Side-chain changes in a minibinder designed against ribonuclease VapC

The target was the ribonuclease VapC from Actinomycetes, with the sequence: MSERRQCGLLDTCVVIDLPQIDPELLPFEVAVPSMVLAELSQGVAMAKDPVQMLARAQRLADVEAEFTALPFDREAARRFGTLIALTIQAKRDPRPRRMGLMIAATAAAHGLPLYTRNADDFIGLEQGIEVIAV

The starting design was a minibinder of 89 residues: GEEERKKAFEFYLSALKKILKAYEEVLKEVDDEELKEDYEILKRAIKKFEKTEEPSEIALALAPIYFAGAMRAIKKNPLLREAYEKEIQ

A model of the two together, with the target as the first chain:
Amino acid sequence: MSERRQCGLLDTCVVIDLPQIDPELLPFEVAVPSMVLAELSQGVAMAKDPVQMLARAQRLADVEAEFTALPFDREAARRFGTLIALTIQAKRDPRPRRMGLMIAATAAAHGLPLYTRNADDFIGLEQGIEVIAV
Amino acid sequence: GEEERKKAFEFYLSALKKILKAYEEVLKEVDDEELKEDYEILKRAIKKFEKTEEPSEIALALAPIYFAGAMRAIKKNPLLREAYEKEIQ
């Protein structure tokens, strides 16, 4: 098997869908960027009713308990600038993509592939980040 | 349902412990940094799973992920495979 399967960073959609993803598609060790916790927290606040809010809060608590969270640090900030430049070069507006680009930048800063359900979001960014579709 | 998922979790945890023992046996004979790193990852995961009497939905999903990764390593390494086969007899 591949050495790339040693460790990888999961984006939000992969974390949410984790029980439905074939374990063989995922690396031996998985981590989350801290921005995923921010997105899950946003989901709690934006829940449409108390039942949904409780379910989302439980998921956030479980993710916090089970995953190592990797920070958006100085190196991630530098990689974010590169990904912004690549996004503009690909003729895309980086502003609605900021959260996703910060997540990708966190993965790049740690030398990890980003696992996502939405690899198309990262077309054109291959020089700055390795993305694996699951 | 829930009982089936809990039984699956217990199965994976038991299997992971046997895999950990296989790593320990190989590492007595071989000085390999990649094997040592895998061993430490697996050891930490097992320790975390053992503390949980009521595994979360995330823990239930993670156990098979660790198992899949460990089995890939066993397929690639004949010494690990031999040691693991002894553990599961």

The site on VapC combined nonpolar residues, including Leu18, Pro23, Leu26, Phe28 and Phe67, with the acidic Glu24, Glu29, Asp62 and Glu66. The binder addressed it through its second and third helices and the loop between them. All structures were modeled, and the effects on binding were estimated from them without experimental testing. Each step was made on the running best and compared with it, and its changes were discarded unless described as kept.

The first step, Asp38Asn/Glu54Lys/Ala59Ser, involved three parts of the binder. Asp38 in helix 2 hydrogen-bonded to target Gln6 and touched Phe28, Glu54 in the loop had no lasting partner, and Ala59 in helix 3 grazed target Glu66. The predicted effect was positive, and all three changes were kept. Asn38 preserved its predecessor's contacts, Lys54 remained free, and Ser59 hydrogen-bonded to Glu66. Binder Lys48 and Glu57 gained salt bridges to target Glu66 and Arg59, respectively, although some other contacts lapsed. A less negative binder may have suited the acidic site, but no single change could be credited.

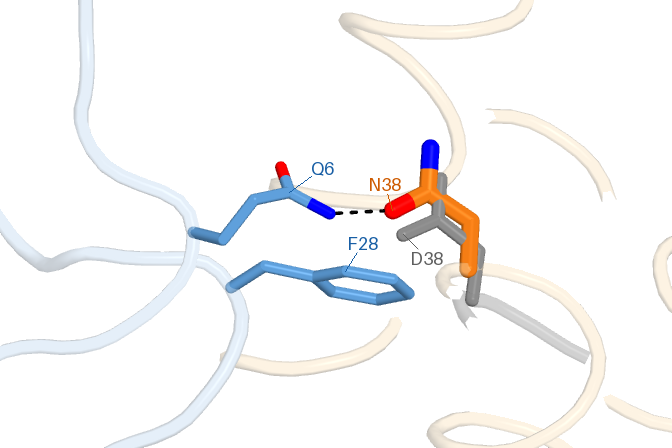
Asp38Asn, with the old side chain in gray, the new one in orange, and target Gln6 and Phe28 in blue. Dashes in these pictures mark polar contacts in a single prediction; the text counts only contacts that most of the models share.

Ala61Ile enlarged a helix 3 residue that rested against target Leu18 and Pro19. Predicted affinity decreased sharply. Isoleucine reached the same two residues, while binder Lys48 lost its salt bridge to target Glu66. The branched side chain was probably too bulky for this spot and shifted the binder.

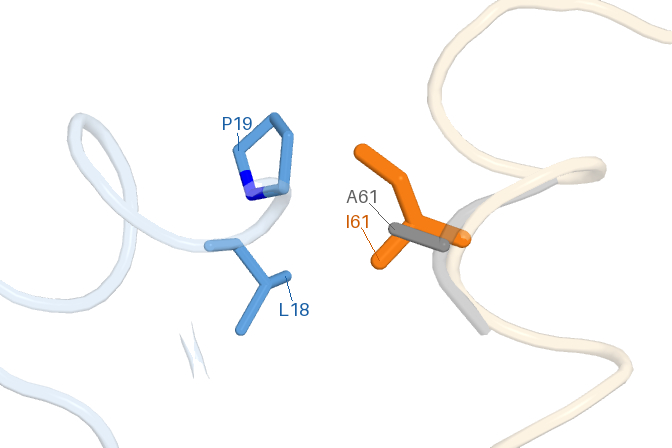
Ala61Ile beside target Leu18 and Pro19.

Next came Asn38His/Ala70Leu/Arg72Glu. Asn38 hydrogen-bonded to target Gln6 and, like Ala70 in helix 3, touched Phe28. Binder Arg72 lay near target Arg4, formed a salt bridge with Glu24 and hydrogen-bonded to the Leu26 backbone. The combination was expected to hurt badly, and the binder could no longer be placed reliably. Repulsion between the new glutamate and target Glu24 was a plausible cause, though the other changes could have contributed.

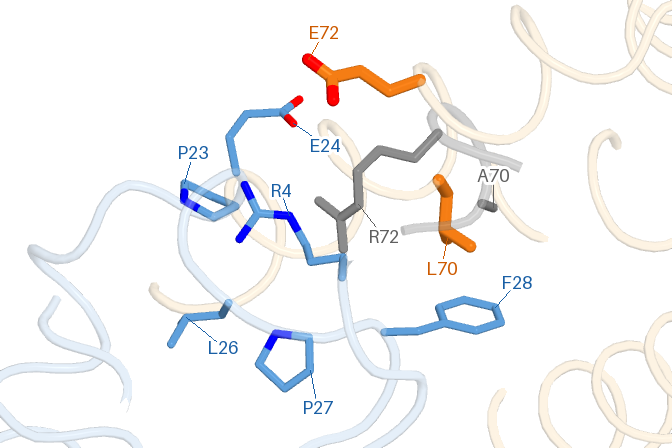
Arg72Glu and Ala70Leu, with the variant superimposed on the earlier pose, near target Arg4, Glu24, Leu26 and Phe28.

Asn38Ser/Leu62Lys/Ala68Met altered the partner of target Gln6 along with two helix 3 residues: Leu62, which lay against target Glu66 and Phe67, and Ala68, which met target Pro23 and Glu24. These changes were predicted to diminish binding. Ser38 only brushed Gln6 and Phe28, Lys62 hydrogen-bonded to the Glu66 backbone while still touching Phe67, and Met68 retained both neighbors. The lost bond to Gln6, a charge beside an aromatic ring, or the broken salt bridge from binder Arg72 might each have been costly.

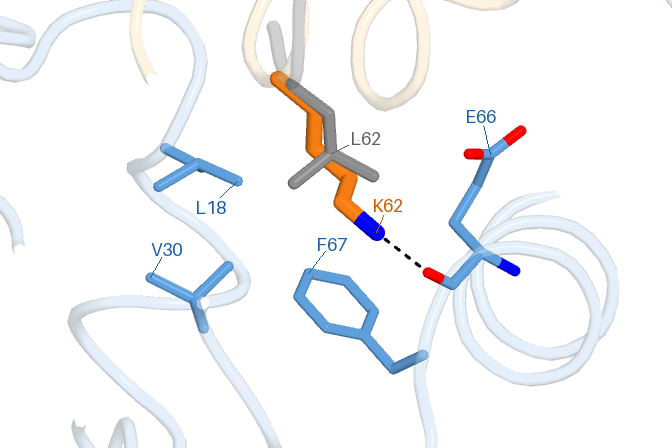
Leu62Lys among target Leu18, Val30, Glu66 and Phe67.

Tyr66Leu replaced a helix 3 ring that leaned on target Phe28. The predicted effect was strongly negative. Leucine still touched Phe28, but binder Glu57 and Ile58 both parted from target Arg59. A broad aromatic face may have seated the helix in a way that a smaller aliphatic group could not.

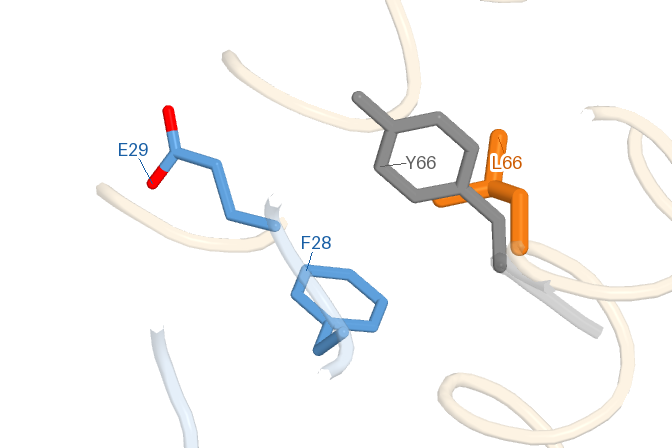
Tyr66Leu next to target Phe28 and Glu29.

Tyr66Arg exchanged the same neighbor of target Phe28 for a long, positively charged side chain. It was expected to reduce affinity. Arginine found no stable partner, even with target Glu29 nearby, and binder Arg44 and Lys48 lost their salt bridges. Together with the leucine result, this suggested that neither charge nor hydrophobicity alone could stand in for the ring.

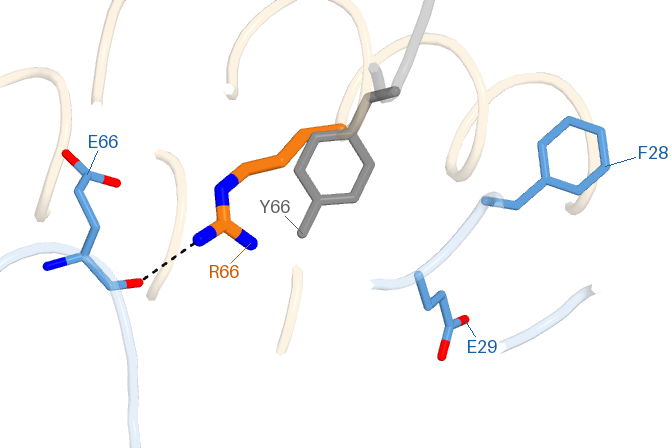
Tyr66Arg with target Phe28, Glu29 and Glu66.

Pro64Ile changed a residue within helix 3 that contacted target Pro23. Predicted affinity increased, and the change was kept in the running best. Isoleucine maintained that contact, while binder Leu42 regained target Phe28, binder Tyr66 reached target Glu29, and binder Ala68 left target Glu24. Proline lacks the amide hydrogen used in helical hydrogen bonds, so its replacement may have regularized the helix as well as offering more nonpolar surface.

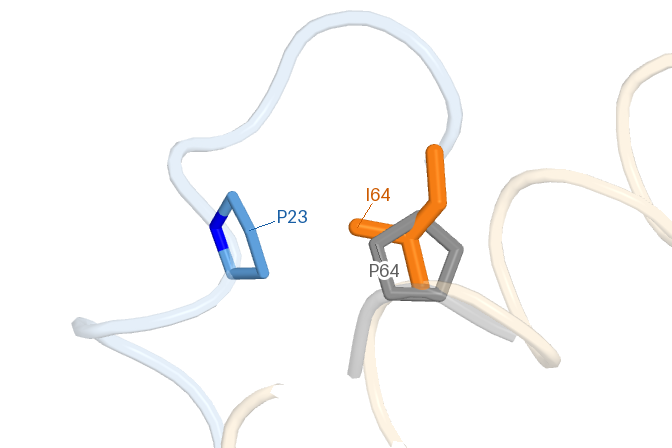
Pro64Ile against target Pro23.

Gly69Ala added a methyl group where helix 3 only skimmed target Phe28. This step was expected to hurt. Alanine made fuller contact with the ring, but binder Leu42 lost its own contact there and binder Tyr66 separated from target Glu29. The absence of a side chain had probably let the helix approach more closely.

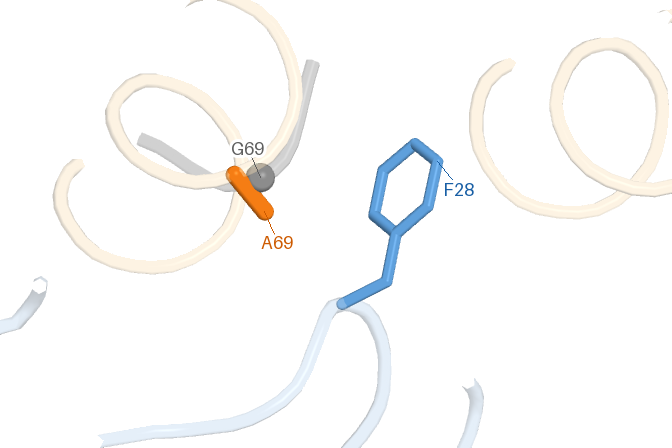
Gly69Ala facing target Phe28.

Glu57Gln/Ala61Pro/Leu62Met modified the early part of helix 3. Glu57 touched target Pro19 and paired with Arg59, Ala61 met target Leu18, and Leu62 adjoined target Glu66 and Phe67. The set was predicted to diminish binding greatly. Gln57 lost the salt bridge, whereas Pro61 touched Leu18 and Pro19, and Met62 extended to target Val30. The missing charge pair and a proline inside the helix were both likely liabilities, but their effects were not separated.

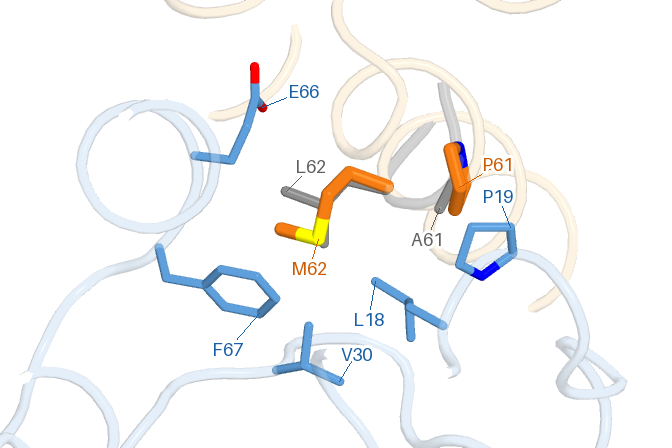
Leu62Met and Ala61Pro with target Leu18, Pro19, Val30, Glu66 and Phe67.

In the binder's loop, Ser56Val replaced a small polar residue lying against target Asp62. Predicted affinity decreased. Valine stayed on Asp62, but binder Lys48 lost its hydrogen bond to the target Ala65 backbone, and binder Glu57 lost its salt bridge. A branched, nonpolar group may have fitted poorly beside the carboxylate and displaced the loop.

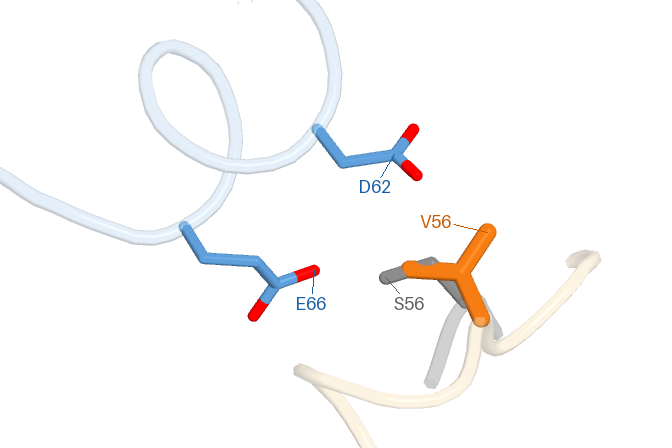
Ser56Val near target Asp62 and Glu66.

Ala70Tyr introduced a large ring at a position now in only marginal contact with target Phe28. It was expected to reduce affinity substantially. Tyrosine did engage Phe28, but Asn38, Ile41 and Leu42 of the binder all lost touch with that residue. The new ring apparently made its contact by crowding out helix 2.

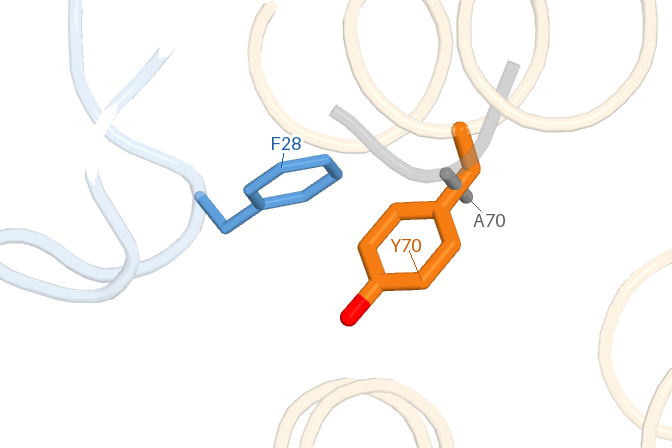
Ala70Tyr alongside target Phe28.

Ile65Gly removed a helix 3 side chain nestled among target Leu18, Pro23 and Leu26. The predicted effect was negative. Glycine made only glancing contact with target Arg4 and Pro23, binder Ile64 left Pro23, and binder Arg72 lost its hydrogen bond to the Leu26 backbone. Isoleucine had presumably covered this hydrophobic patch and steadied its neighbors.

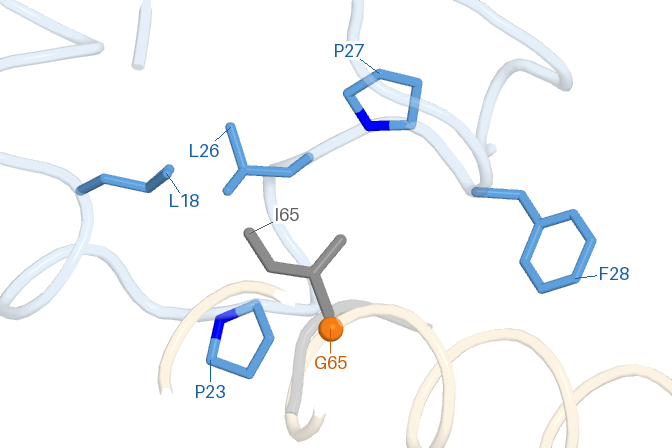
Ile65Gly opposite target Leu18, Pro23, Leu26, Pro27 and Phe28.

Asn38Asp/Tyr66Arg/Gly69Ala changed three residues around target Phe28, of which Asn38 also bonded to target Gln6 and Tyr66 also touched target Glu29. Predicted affinity fell steeply. Asp38 traded the Gln6 bond for a salt bridge to target Arg4, Arg66 hydrogen-bonded to the Phe28 backbone, and Ala69 pressed on Phe28. Since Tyr66Arg and Gly69Ala had each been unfavorable alone, the new polar contacts probably failed to offset a poorer fit.

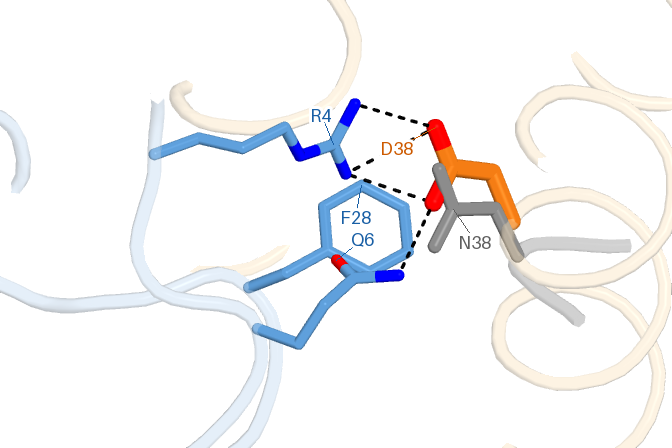
Asn38Asp with target Arg4, Gln6 and Phe28.

In Arg44Asn/Ser56Arg/Leu62Met, the outgoing Arg44 of helix 2 had formed a salt bridge with target Glu29, Ser56 had touched target Asp62, and Leu62 had met target Glu66 and Phe67. The step was expected to hurt considerably. Asn44 had no persistent contact, Arg56 paired with Asp62, and Met62 touched target Val30 and Phe67. Binder Glu57 also lost its salt bridge, as it had with valine at position 56. The new charge pair seemingly could not compensate for those surrendered, though the responsible change was not isolated.

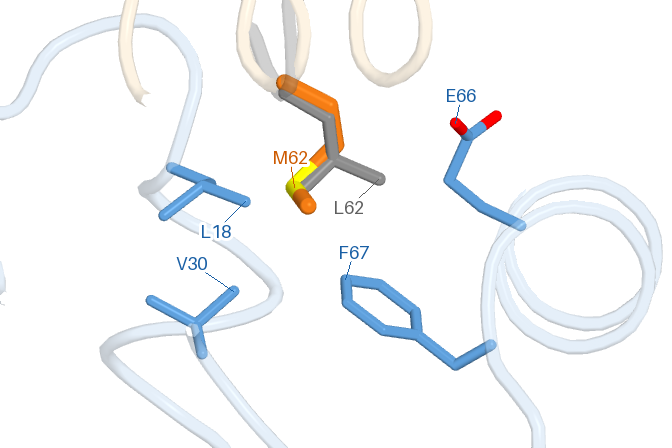
Leu62Met amid target Leu18, Val30, Glu66 and Phe67.

Lys48Leu replaced a helix 2 residue that hydrogen-bonded to the backbone of target Ala65 and lay along Glu66. This single change was predicted to diminish binding severely, and no dependable arrangement of the complex emerged. The leucine side chain could neither donate a hydrogen bond nor complement the nearby acid, which suggested that the lysine's amino group had served as an anchor.

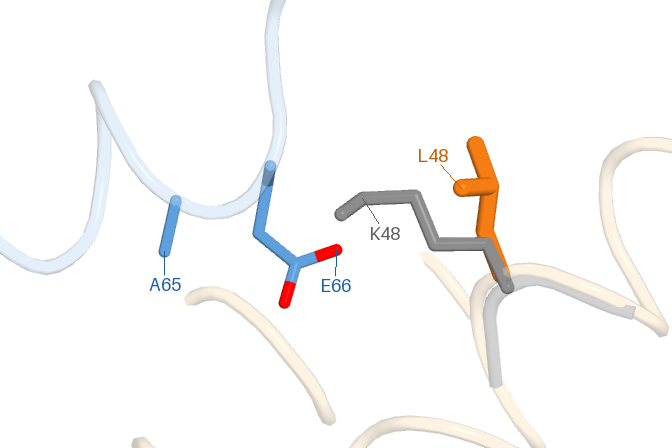
Lys48Leu, with the variant overlaid on the earlier pose, beside target Ala65 and Glu66.

Gly69Val put a branched side chain where glycine had just grazed target Phe28. The predicted effect was large and negative. Valine contacted Phe28, but binder Glu57, Tyr66 and Arg72 lost their links to target Arg59, Glu29 and Leu26, respectively. The penalty exceeded that of alanine, consistent with a tight space in which added bulk pushed the partners apart.

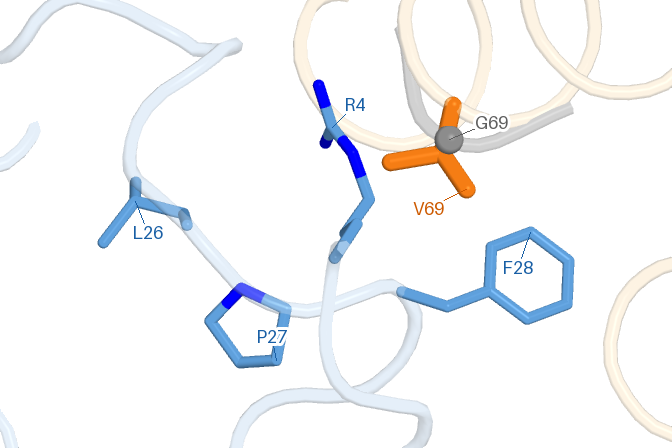
Gly69Val near target Arg4, Leu26, Pro27 and Phe28.

Leu42Pro/Ile58Val/Ile65Tyr exchanged three hydrophobic binder residues. Leu42 touched target Phe28, Ile58 spanned target Pro19, Arg59, Asp62, Val63 and Glu66, and Ile65 covered target Leu18, Pro23 and Leu26. Predicted affinity decreased markedly, and the binder's position was too uncertain for contacts to explain why. Proline could have distorted helix 2, valine could have left a gap, or tyrosine could have overfilled its patch.

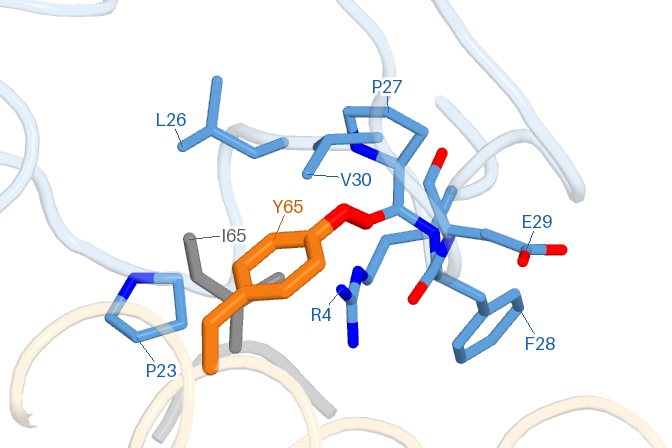
Ile65Tyr with target residues including Pro23, Leu26 and Phe28.

Arg44His/Ala68Lys/Arg72Tyr replaced the arginines paired with target Glu29 and Glu24, together with an alanine touching target Pro23. The changes were expected to reduce affinity. His44 made no sustained contact, Lys68 stayed on Pro23 and formed a backbone hydrogen bond with target Arg4, and Tyr72 lay against Arg4 without bonding to the target Leu26 backbone. Loss of the salt bridges was a reasonable, though unproven, explanation.

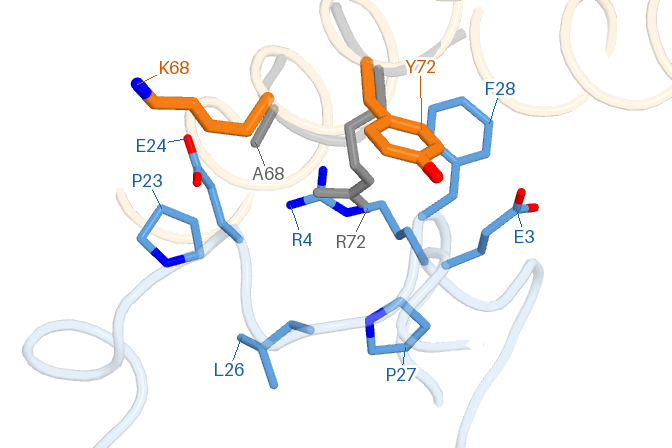
Arg72Tyr and Ala68Lys with target residues including Arg4, Pro23, Glu24 and Leu26.

The best design overall carried Asp38Asn/Glu54Lys/Ala59Ser/Pro64Ile, which together were predicted to boost binding greatly over the start. Its sequence was: GEEERKKAFEFYLSALKKILKAYEEVLKEVDDEELKENYEILKRAIKKFEKTEKPSEISLALAIIYFAGAMRAIKKNPLLREAYEKEIQ

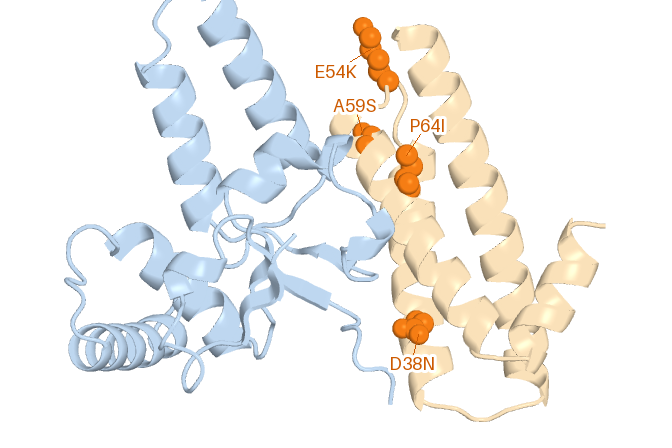
The whole final complex, with the target in pale blue, the binder in pale orange, and side chains that differ from the start as orange spheres.

The predictions favored a binder that laid the nonpolar face of helix 3 across VapC, with Ile58 against target Val63 and its neighbors, Leu62 against target Phe67, Ile64 against target Pro23, and Ile65 over target Leu18, Pro23 and Leu26. Target Phe28 was best surrounded by binder Asn38, Ile41, Leu42 and an aromatic Tyr66. Small residues mattered too, since the binder fared best with alanine at positions 61 and 70, glycine at 69 and serine at 56.

Around this core, the predictions favored complementary polar groups: binder Arg44 and Arg72 for target Glu29 and Glu24, binder Lys48 for the target Ala65 backbone, binder Glu57 for target Arg59, and binder Asn38 and Ser59 for target Gln6 and Glu66. Of these, only Lys48 was changed on its own. The changes to avoid were those that removed these pairings, put proline within an interface helix, or added bulk where the surfaces already met, even when the larger side chain gained a contact of its own.